Student: A tryptophan sits in a loop of the target, an amidase domain-containing protein from Paenibacillus, beside a sheet carrying aromatic and acidic side chains. How does a 64-residue minibinder fit there?

The target is: MELRLEDTRNLRSKAWPNSGVGDRAYLKSLKEAALKGALPGRTDVKIGMTLQNAQKKLGKPTSRSNEEWGAFYYYSKFGVGFDSYMHELTNKSRIAVFDLYNEKQNLSPWNVKIWMGKPSSEYYNEVVGGYEMVYELGNHAIVFNYEEEEDLIDFTSIY

The starting binder is: MSEEKREIAKEIVRETLASLREQGVTEPTEAEVKTEAYKQYGARKFSMPVDLYLAEILEEVQAE

The predicted pose of the binder on its target:
């Protein structure tokens, strides 16, 4: 189940300028974090980290969900998905994805392409009912999710 | 990763490699496998079971 990002507000997206300069700086910092597999703003939390270590650094999530391909821990500004379903989740389960909820308010697929260039791939995902625009970055990837070209980015994932 | 999820991951990679062979790519790089798998399965289905373990899974499948 996908969370609706327009239902949550956060200080980070309000502080970010609506200009093309703001988008460029944001995307640069996102790309730098993704190249290291890190949660933006929390370089001590990374893809591949165990649940035990992640919870020590992030604290208790506000909620948890059993998604189609793994358990998710939700925090106010992001979600953390694991390589295990909820019924198999242990302290040794590893982070497989970060979902970032604050980008859709000011970021369009067009602006992403201007500042990040041609995506590695872009396709419609019929299972989720939306487009996935993928930037492969070393052993990691950024995926921008949107429903239609004229819409804003719904949310962004780092793998 | 559970054994069951590992078998799902192997199946995803087998099907991706078969698709690439159909396109004339018989010795794909990891990047080529990821790109094709993203298109075929979507990012979440491919990345959550496979991505952390891709090199390992790919090696196992190719040794079959």
């Amino acid at each position: 189940m996908e969370l609706r990002l327009e239902d949550t507000r956060n200080l980070r997206s309000k502080a970010w300028p609506n200009s093309g300069v703001g988008d460029r700086a944001y995307l640069k910092s996102l790309k730098e974090a993704a190249l290291k597999g890190a949660l933006p703003g929390r370089t001590d939390v990374k893809i591949g980290m165990t649940l035990q270590n992640a919870q020590k650094k992030l604290g208790k999530p506000t909620s948890r969900s059993n998604e189609e391909w793994g358990a998710f821990y939700y925090y106010s500004k992001f979600g953390v998905g694991f390589d295990s379903y909820m019924h198999e989740l242990t302290n040794k389960s590893r982070i497989a994805v970060f979902d970032l909820y604050n980008e859709k308010q000011n970021l369009s697929p067009w602006n992403v392409k201007i500042w990040m260039g041609k995506p590695s791939s872009e396709y419609y995902n019929e299972v989720v009912g939306g487009y996935e625009m993928v930037y492969e970055l070393g052993n990691h990837a950024i995926v921008f999710n949107y429903e239609e070209e004229e819409d804003l980015i719904d949310f962004t994932s780092i793998y | 990763m559970s054994e069951e999820k590992r078998e799902i991951a192997k199946e995803i990679v087998r099907e991706t490699l078969a698709s690439l062979r159909e396109q004339g790519v018989t010795e794909p790089t990891e990047a080529e496998v990821k790109t094709e798998a993203y298109k075929q399965y979507g990012a979440r289905k491919f990345s959550m079971p496979v991505d952390l373990y891709l090199a390992e899974i790919l090696e196992e499948v190719q040794a079959e």

Tutor: That is the target's Trp69, and the binder's first and third helices both touch it. Every structure and outcome we discuss is computed, not measured.

Student: Would glutamate in place of the binder's Thr35, with phenylalanine in place of Met48, change binding?

Tutor: Yes, it is predicted to be far weaker. In helix 2, Thr35 loses its hydrogen bond to the target's Glu136. In helix 3, Met48 nestles against the target's Trp69, Gly70, Phe72, Gly81 and Val97, whereas the rigid ring only grazes Asp83 and Ala96. Either loss could matter.

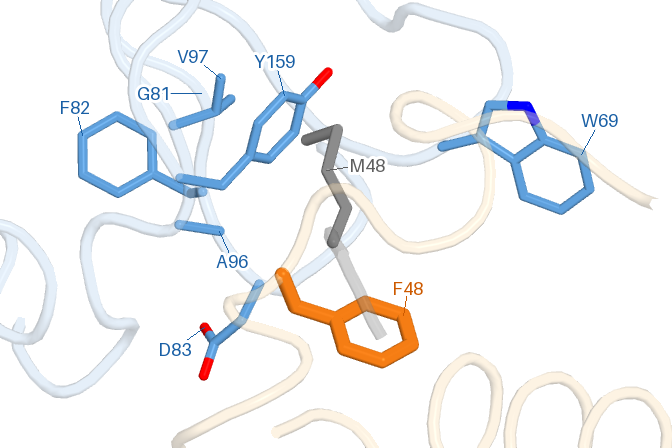
Phenylalanine in place of Met48 near the target's Trp69 and Val97, with the old side chain gray, the new orange and target residues blue. These views use one predicted model apiece and draw its polar contacts as dashes; the text counts only contacts that most of the models share.

Student: My colleague thinks methionine in place of Lys5, with threonine in place of Lys39, binds more poorly. Is that true?

Tutor: The predictions agree. Lys5, in helix 1, hydrogen-bonds to the target's backbone at Trp69 and Asp83. Methionine packs nearby but has no amino group to donate those bonds. Position 39, in helix 2, only brushes the target either way.

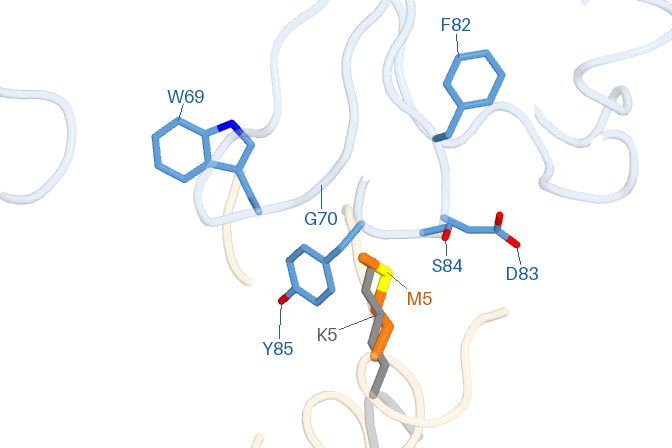
Methionine in place of Lys5 near the target's Trp69, Asp83 and Tyr85.

Student: Does histidine in place of Tyr38, with phenylalanine in place of Tyr41, make a stronger binder?

Tutor: No, modelled binding is about the same. Both are in helix 2. Histidine keeps the contacts with the target's Tyr123 and trades packing on Val134 and Glu136 for a hydrogen bond to Glu136. Either ring at 41 merely skims the target's Asn125. The starting binder remains the working design.

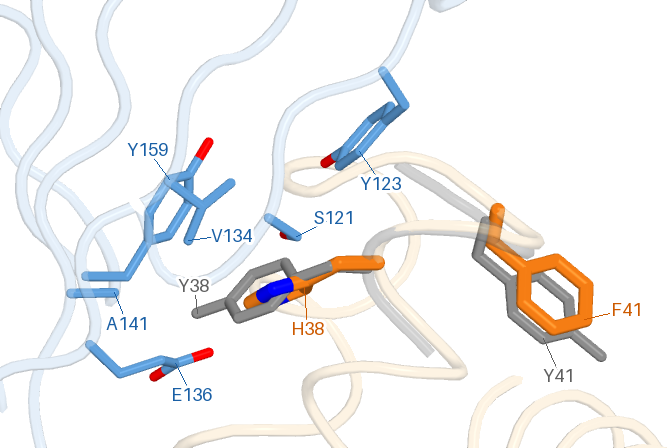
Histidine in place of Tyr38 and phenylalanine in place of Tyr41, with the target's Tyr123, Val134 and Glu136.

Student: Would arginine in place of Lys5, with valine in place of Ser47, bind any differently?

Tutor: Yes, more weakly in the prediction. Arginine keeps lysine's hydrogen bonds, and valine, in helix 3, rests on the target's Tyr159 as serine does. The contacts don't explain the decline.

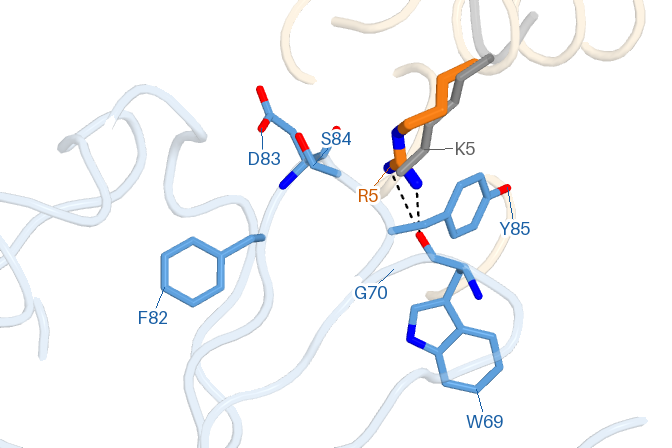
Arginine in place of Lys5 near the target's Trp69, Asp83 and Ser84.

Student: Is my colleague right that lysine in place of Arg44 binds more poorly?

Tutor: Yes, as modelled here. This helix 3 position keeps its salt bridge to the target's Asp99, and lysine packs against Phe72 and Tyr159. But the binder's Ala43 loses a backbone hydrogen bond to the target's Tyr123, and Tyr38 comes off the target's Glu136. Those shifts may cost something in this setting.

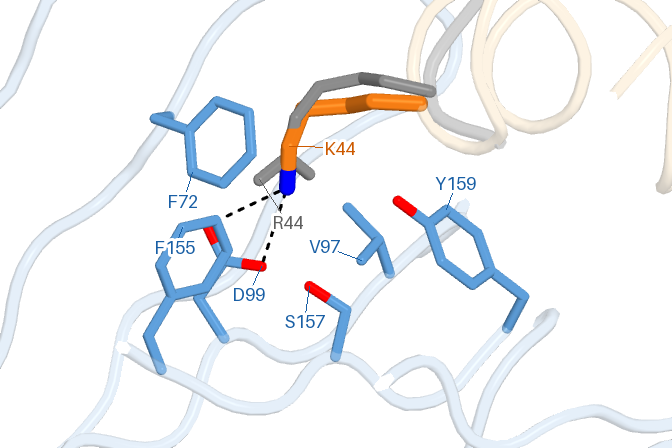
Lysine in place of Arg44 near the target's Phe72, Asp99 and Tyr159.

Student: Is the mutant with glutamate in place of Lys45 and alanine in place of Met48 stronger?

Tutor: No, it is predicted to be weaker. Both original helix 3 side chains lie against the target's Trp69, and both replacements hardly reach it. Alanine is probably too short to fill methionine's space, though the mutations aren't separated.

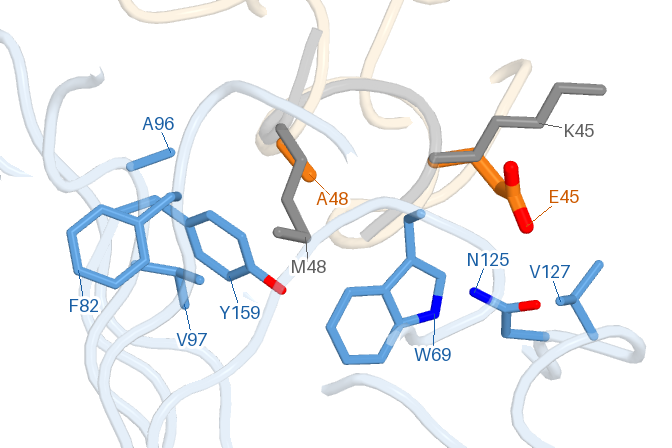
Glutamate in place of Lys45 and alanine in place of Met48 near the target's Trp69 and Val97.

Student: Would arginine in place of Ala43, with serine in place of Arg44, make a difference?

Tutor: Yes, expected binding is far weaker, and no reliable bound arrangement emerges. Ala43, in helix 3, sits against the target's Val143 and Tyr159, with its backbone bonded to Tyr123 and Glu132. Arginine may crowd that spot, while serine cannot supply the salt bridge to the target's Asp99.

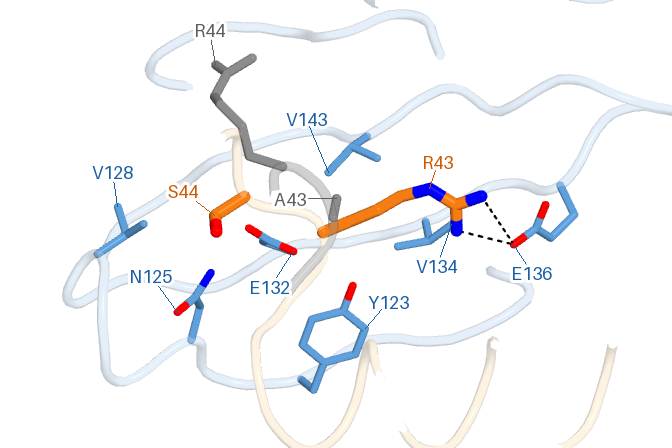
Arginine in place of Ala43 and serine in place of Arg44, with the target's Tyr123, Glu132 and Val143.

Student: My colleague expects poorer binding with tyrosine in place of Lys5 and tryptophan in place of Tyr53. Do you?

Tutor: Yes, far poorer by prediction, with the binder's placement uncertain. The mutations remove lysine's amino group and the hydroxyl of Tyr53, a loop residue that hydrogen-bonds to the target's Asp83. The larger rings may also fit badly.

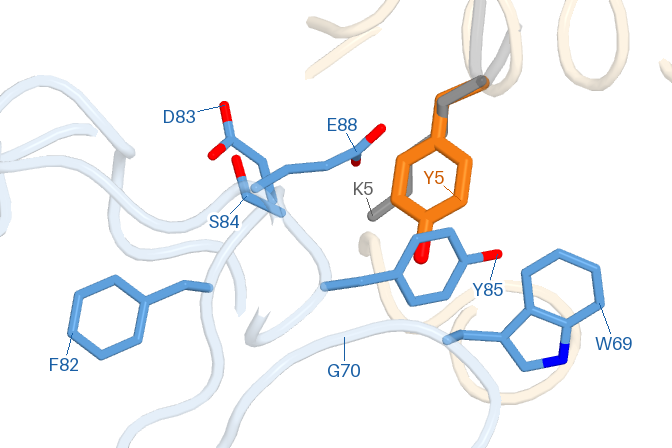
Tyrosine in place of Lys5, laid onto the earlier design's pose, near the target's Trp69 and Asp83.

Student: Does histidine in place of Lys34 give a stronger binder?

Tutor: No, it is computed to be weaker. Lys34, in helix 2, only skirts the target. Histidine gains a hydrogen bond to the target's Glu136, but the binder's Thr35 and Tyr38 lose their contacts with that residue, perhaps a poor exchange.

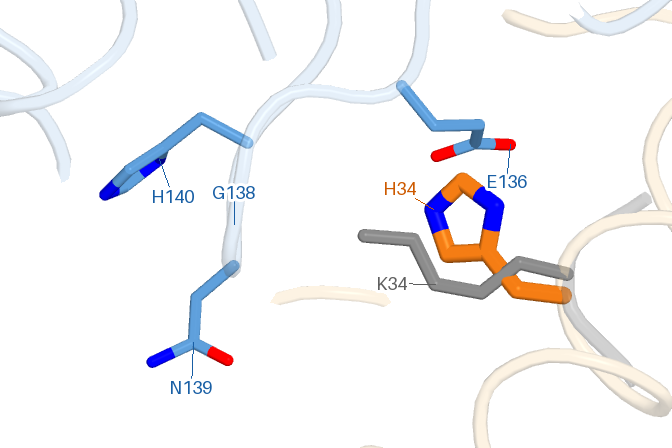
Histidine in place of Lys34 near the target's Glu136 and Asn139.

Student: Would leucine in place of Ser47 alter binding?

Tutor: No, predicted binding is essentially unchanged. Leucine leans on the target's Tyr159 just as serine does, so extra hydrophobic bulk seems to buy little. Elsewhere, the binder's Lys34 and Tyr38 bond to the target's Glu136 instead of Thr35. The working design stays.

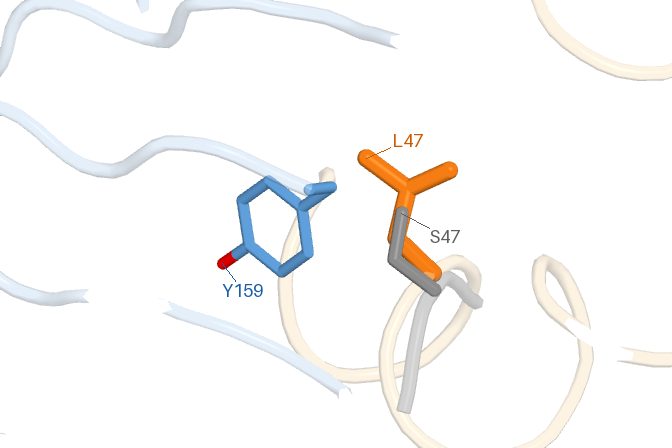
Leucine in place of Ser47 beside the target's Tyr159.

Student: Is it true, as my colleague thinks, that glutamate in place of Ser2 binds more poorly?

Tutor: The prediction says so. Ser2, in the N-terminal loop, hydrogen-bonds to the target's Glu88. Glutamate gives up that bond and puts two negative charges together, a plausible cause.

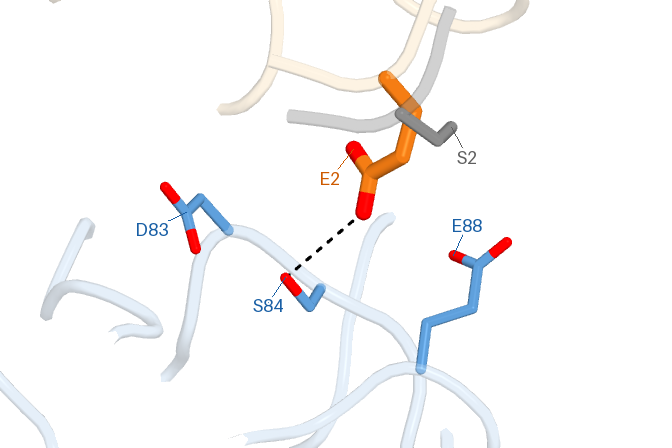
Glutamate in place of Ser2 near the target's Glu88.

Student: Is the mutant with leucine in place of Lys5 stronger?

Tutor: No, it is modelled as weaker. Leucine packs against the target's Trp69, Asp83, Ser84 and Tyr85, but its side chain makes no hydrogen bonds. This lone mutation suggests that hydrophobic contact doesn't replace lysine's polar tip.

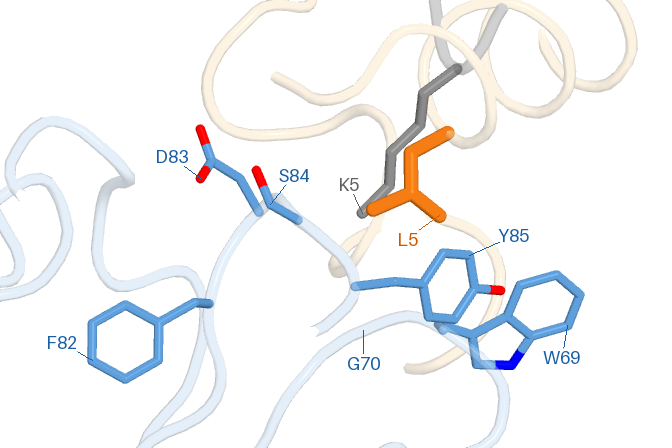
Leucine in place of Lys5 near the target's Trp69, Asp83 and Tyr85.

Student: Would histidine in place of Ala31, with arginine in place of Thr35, change anything?

Tutor: No, expected binding is comparable. Position 31, in helix 2, stays at the fringe. Arginine forms a salt bridge to the target's Glu136, but the binder's Tyr38 and Ala43 lose some packing, perhaps offsetting it. Neither mutation is kept.

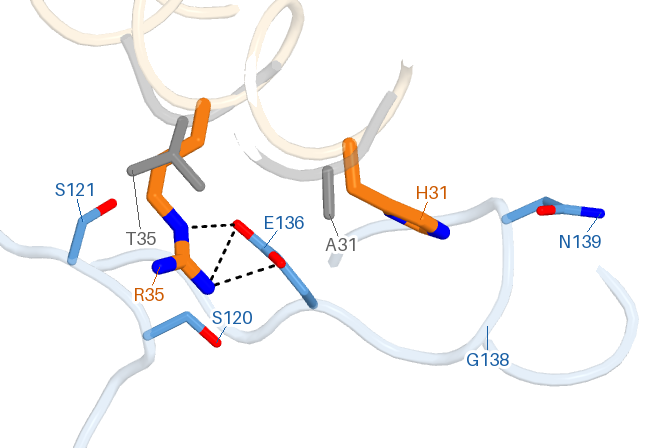
Histidine in place of Ala31 and arginine in place of Thr35 near the target's Glu136 and Asn139.

Student: My colleague thinks asparagine in place of Pro49 binds more poorly. Does it?

Tutor: No, it is predicted to bind far more strongly, and becomes the working design. Pro49 has no consistent target contact, and asparagine only grazes the target's Trp69, so direct contact explains little. Proline lacks a backbone NH and restricts backbone shape, so replacing it may let helix 3 settle better. The binder's Arg44 gains packing on the target's Tyr159 and Lys34 bonds to the backbone of the target's Asn139, although Lys5 loses its bond to Asp83.

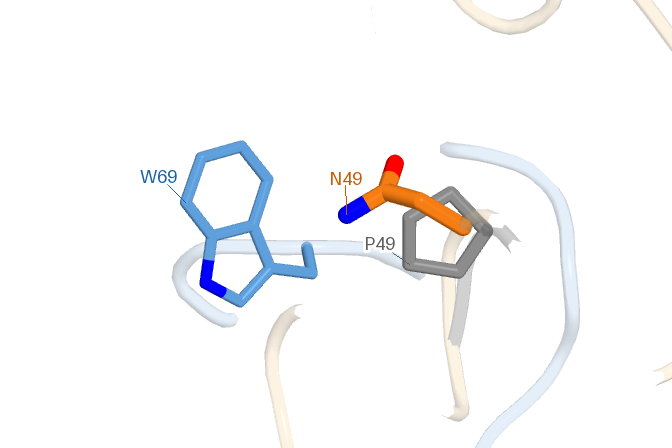
Asparagine in place of Pro49 near the target's Trp69.

Student: Does phenylalanine in place of Tyr38, with lysine in place of Arg44, strengthen that working design?

Tutor: Yes, predicted binding is stronger, and both mutations join Asn49. Position 38 leaves the target's Glu136 and Ala141, keeps Val134, and regains packing and a backbone hydrogen bond with Tyr123. Lysine retains the target's Asp99, Phe72 and Tyr159, while giving up arginine's links to Glu67 and Ser157. Lysine alone fares worse in the starting binder, so its effect may depend on context, and neither mutation can take sole credit.

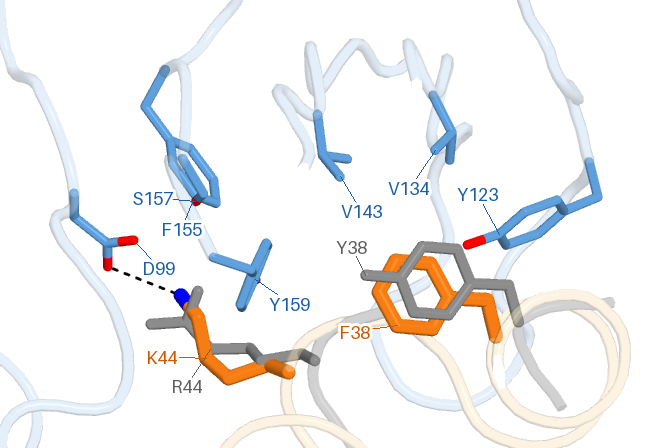
Phenylalanine in place of Tyr38 and lysine in place of Arg44 near the target's Asp99, Tyr123 and Tyr159.

Student: Would tyrosine in place of Ala43 bind any differently?

Tutor: Yes, far more weakly by prediction, with no dependable bound structure. Alanine lies against the target's Tyr159, its backbone bonded to Glu132. There is probably no room for a ring, which fits the earlier mutant carrying arginine here.

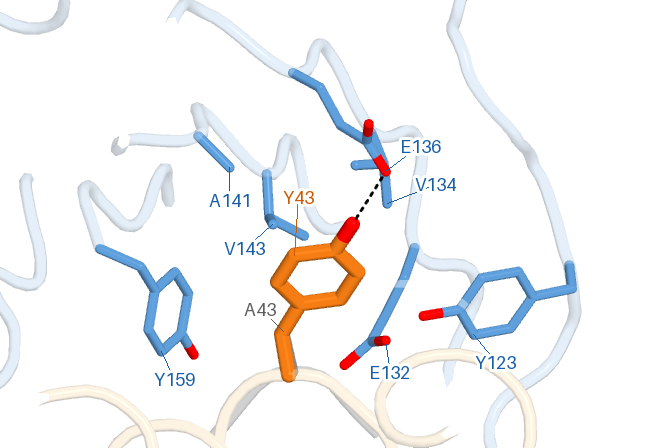
Tyrosine in place of Ala43 near the target's Tyr123, Glu132 and Tyr159.

Student: Which design is best overall?

Tutor: The one with Phe38, Lys44 and Asn49. It is predicted to bind far more strongly than the start, with a confidently modelled interface.

Its sequence is: MSEEKREIAKEIVRETLASLREQGVTEPTEAEVKTEAFKQYGAKKFSMNVDLYLAEILEEVQAE

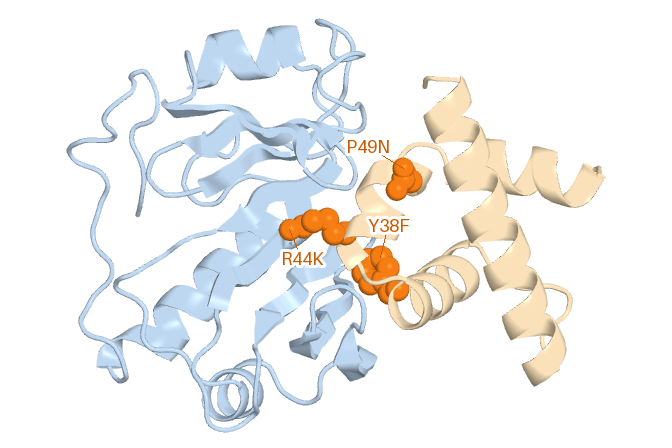
The whole final complex, with the target pale blue, the binder pale orange and side chains differing from the start as orange spheres.

Student: So what does this target want from a binder?

Tutor: The predictions favor an interface centered on helix 3: small alanine at 43, a positive side chain at 44 for the target's Asp99, Lys45 against the target's Trp69, flexible methionine at 48, and asparagine rather than proline at 49. Around it, they favor a ring at 38 by the target's Tyr123, and hydrogen-bond donors in Ser2, Lys5, Thr35 and Tyr53, though arginine at 35 appears tolerated. The evidence for 35, 38, 45, 48 and 53 comes only from paired mutations. They argue against bulk at 43, hydrophobic replacements at 5, and another negative charge beside the target's Glu88.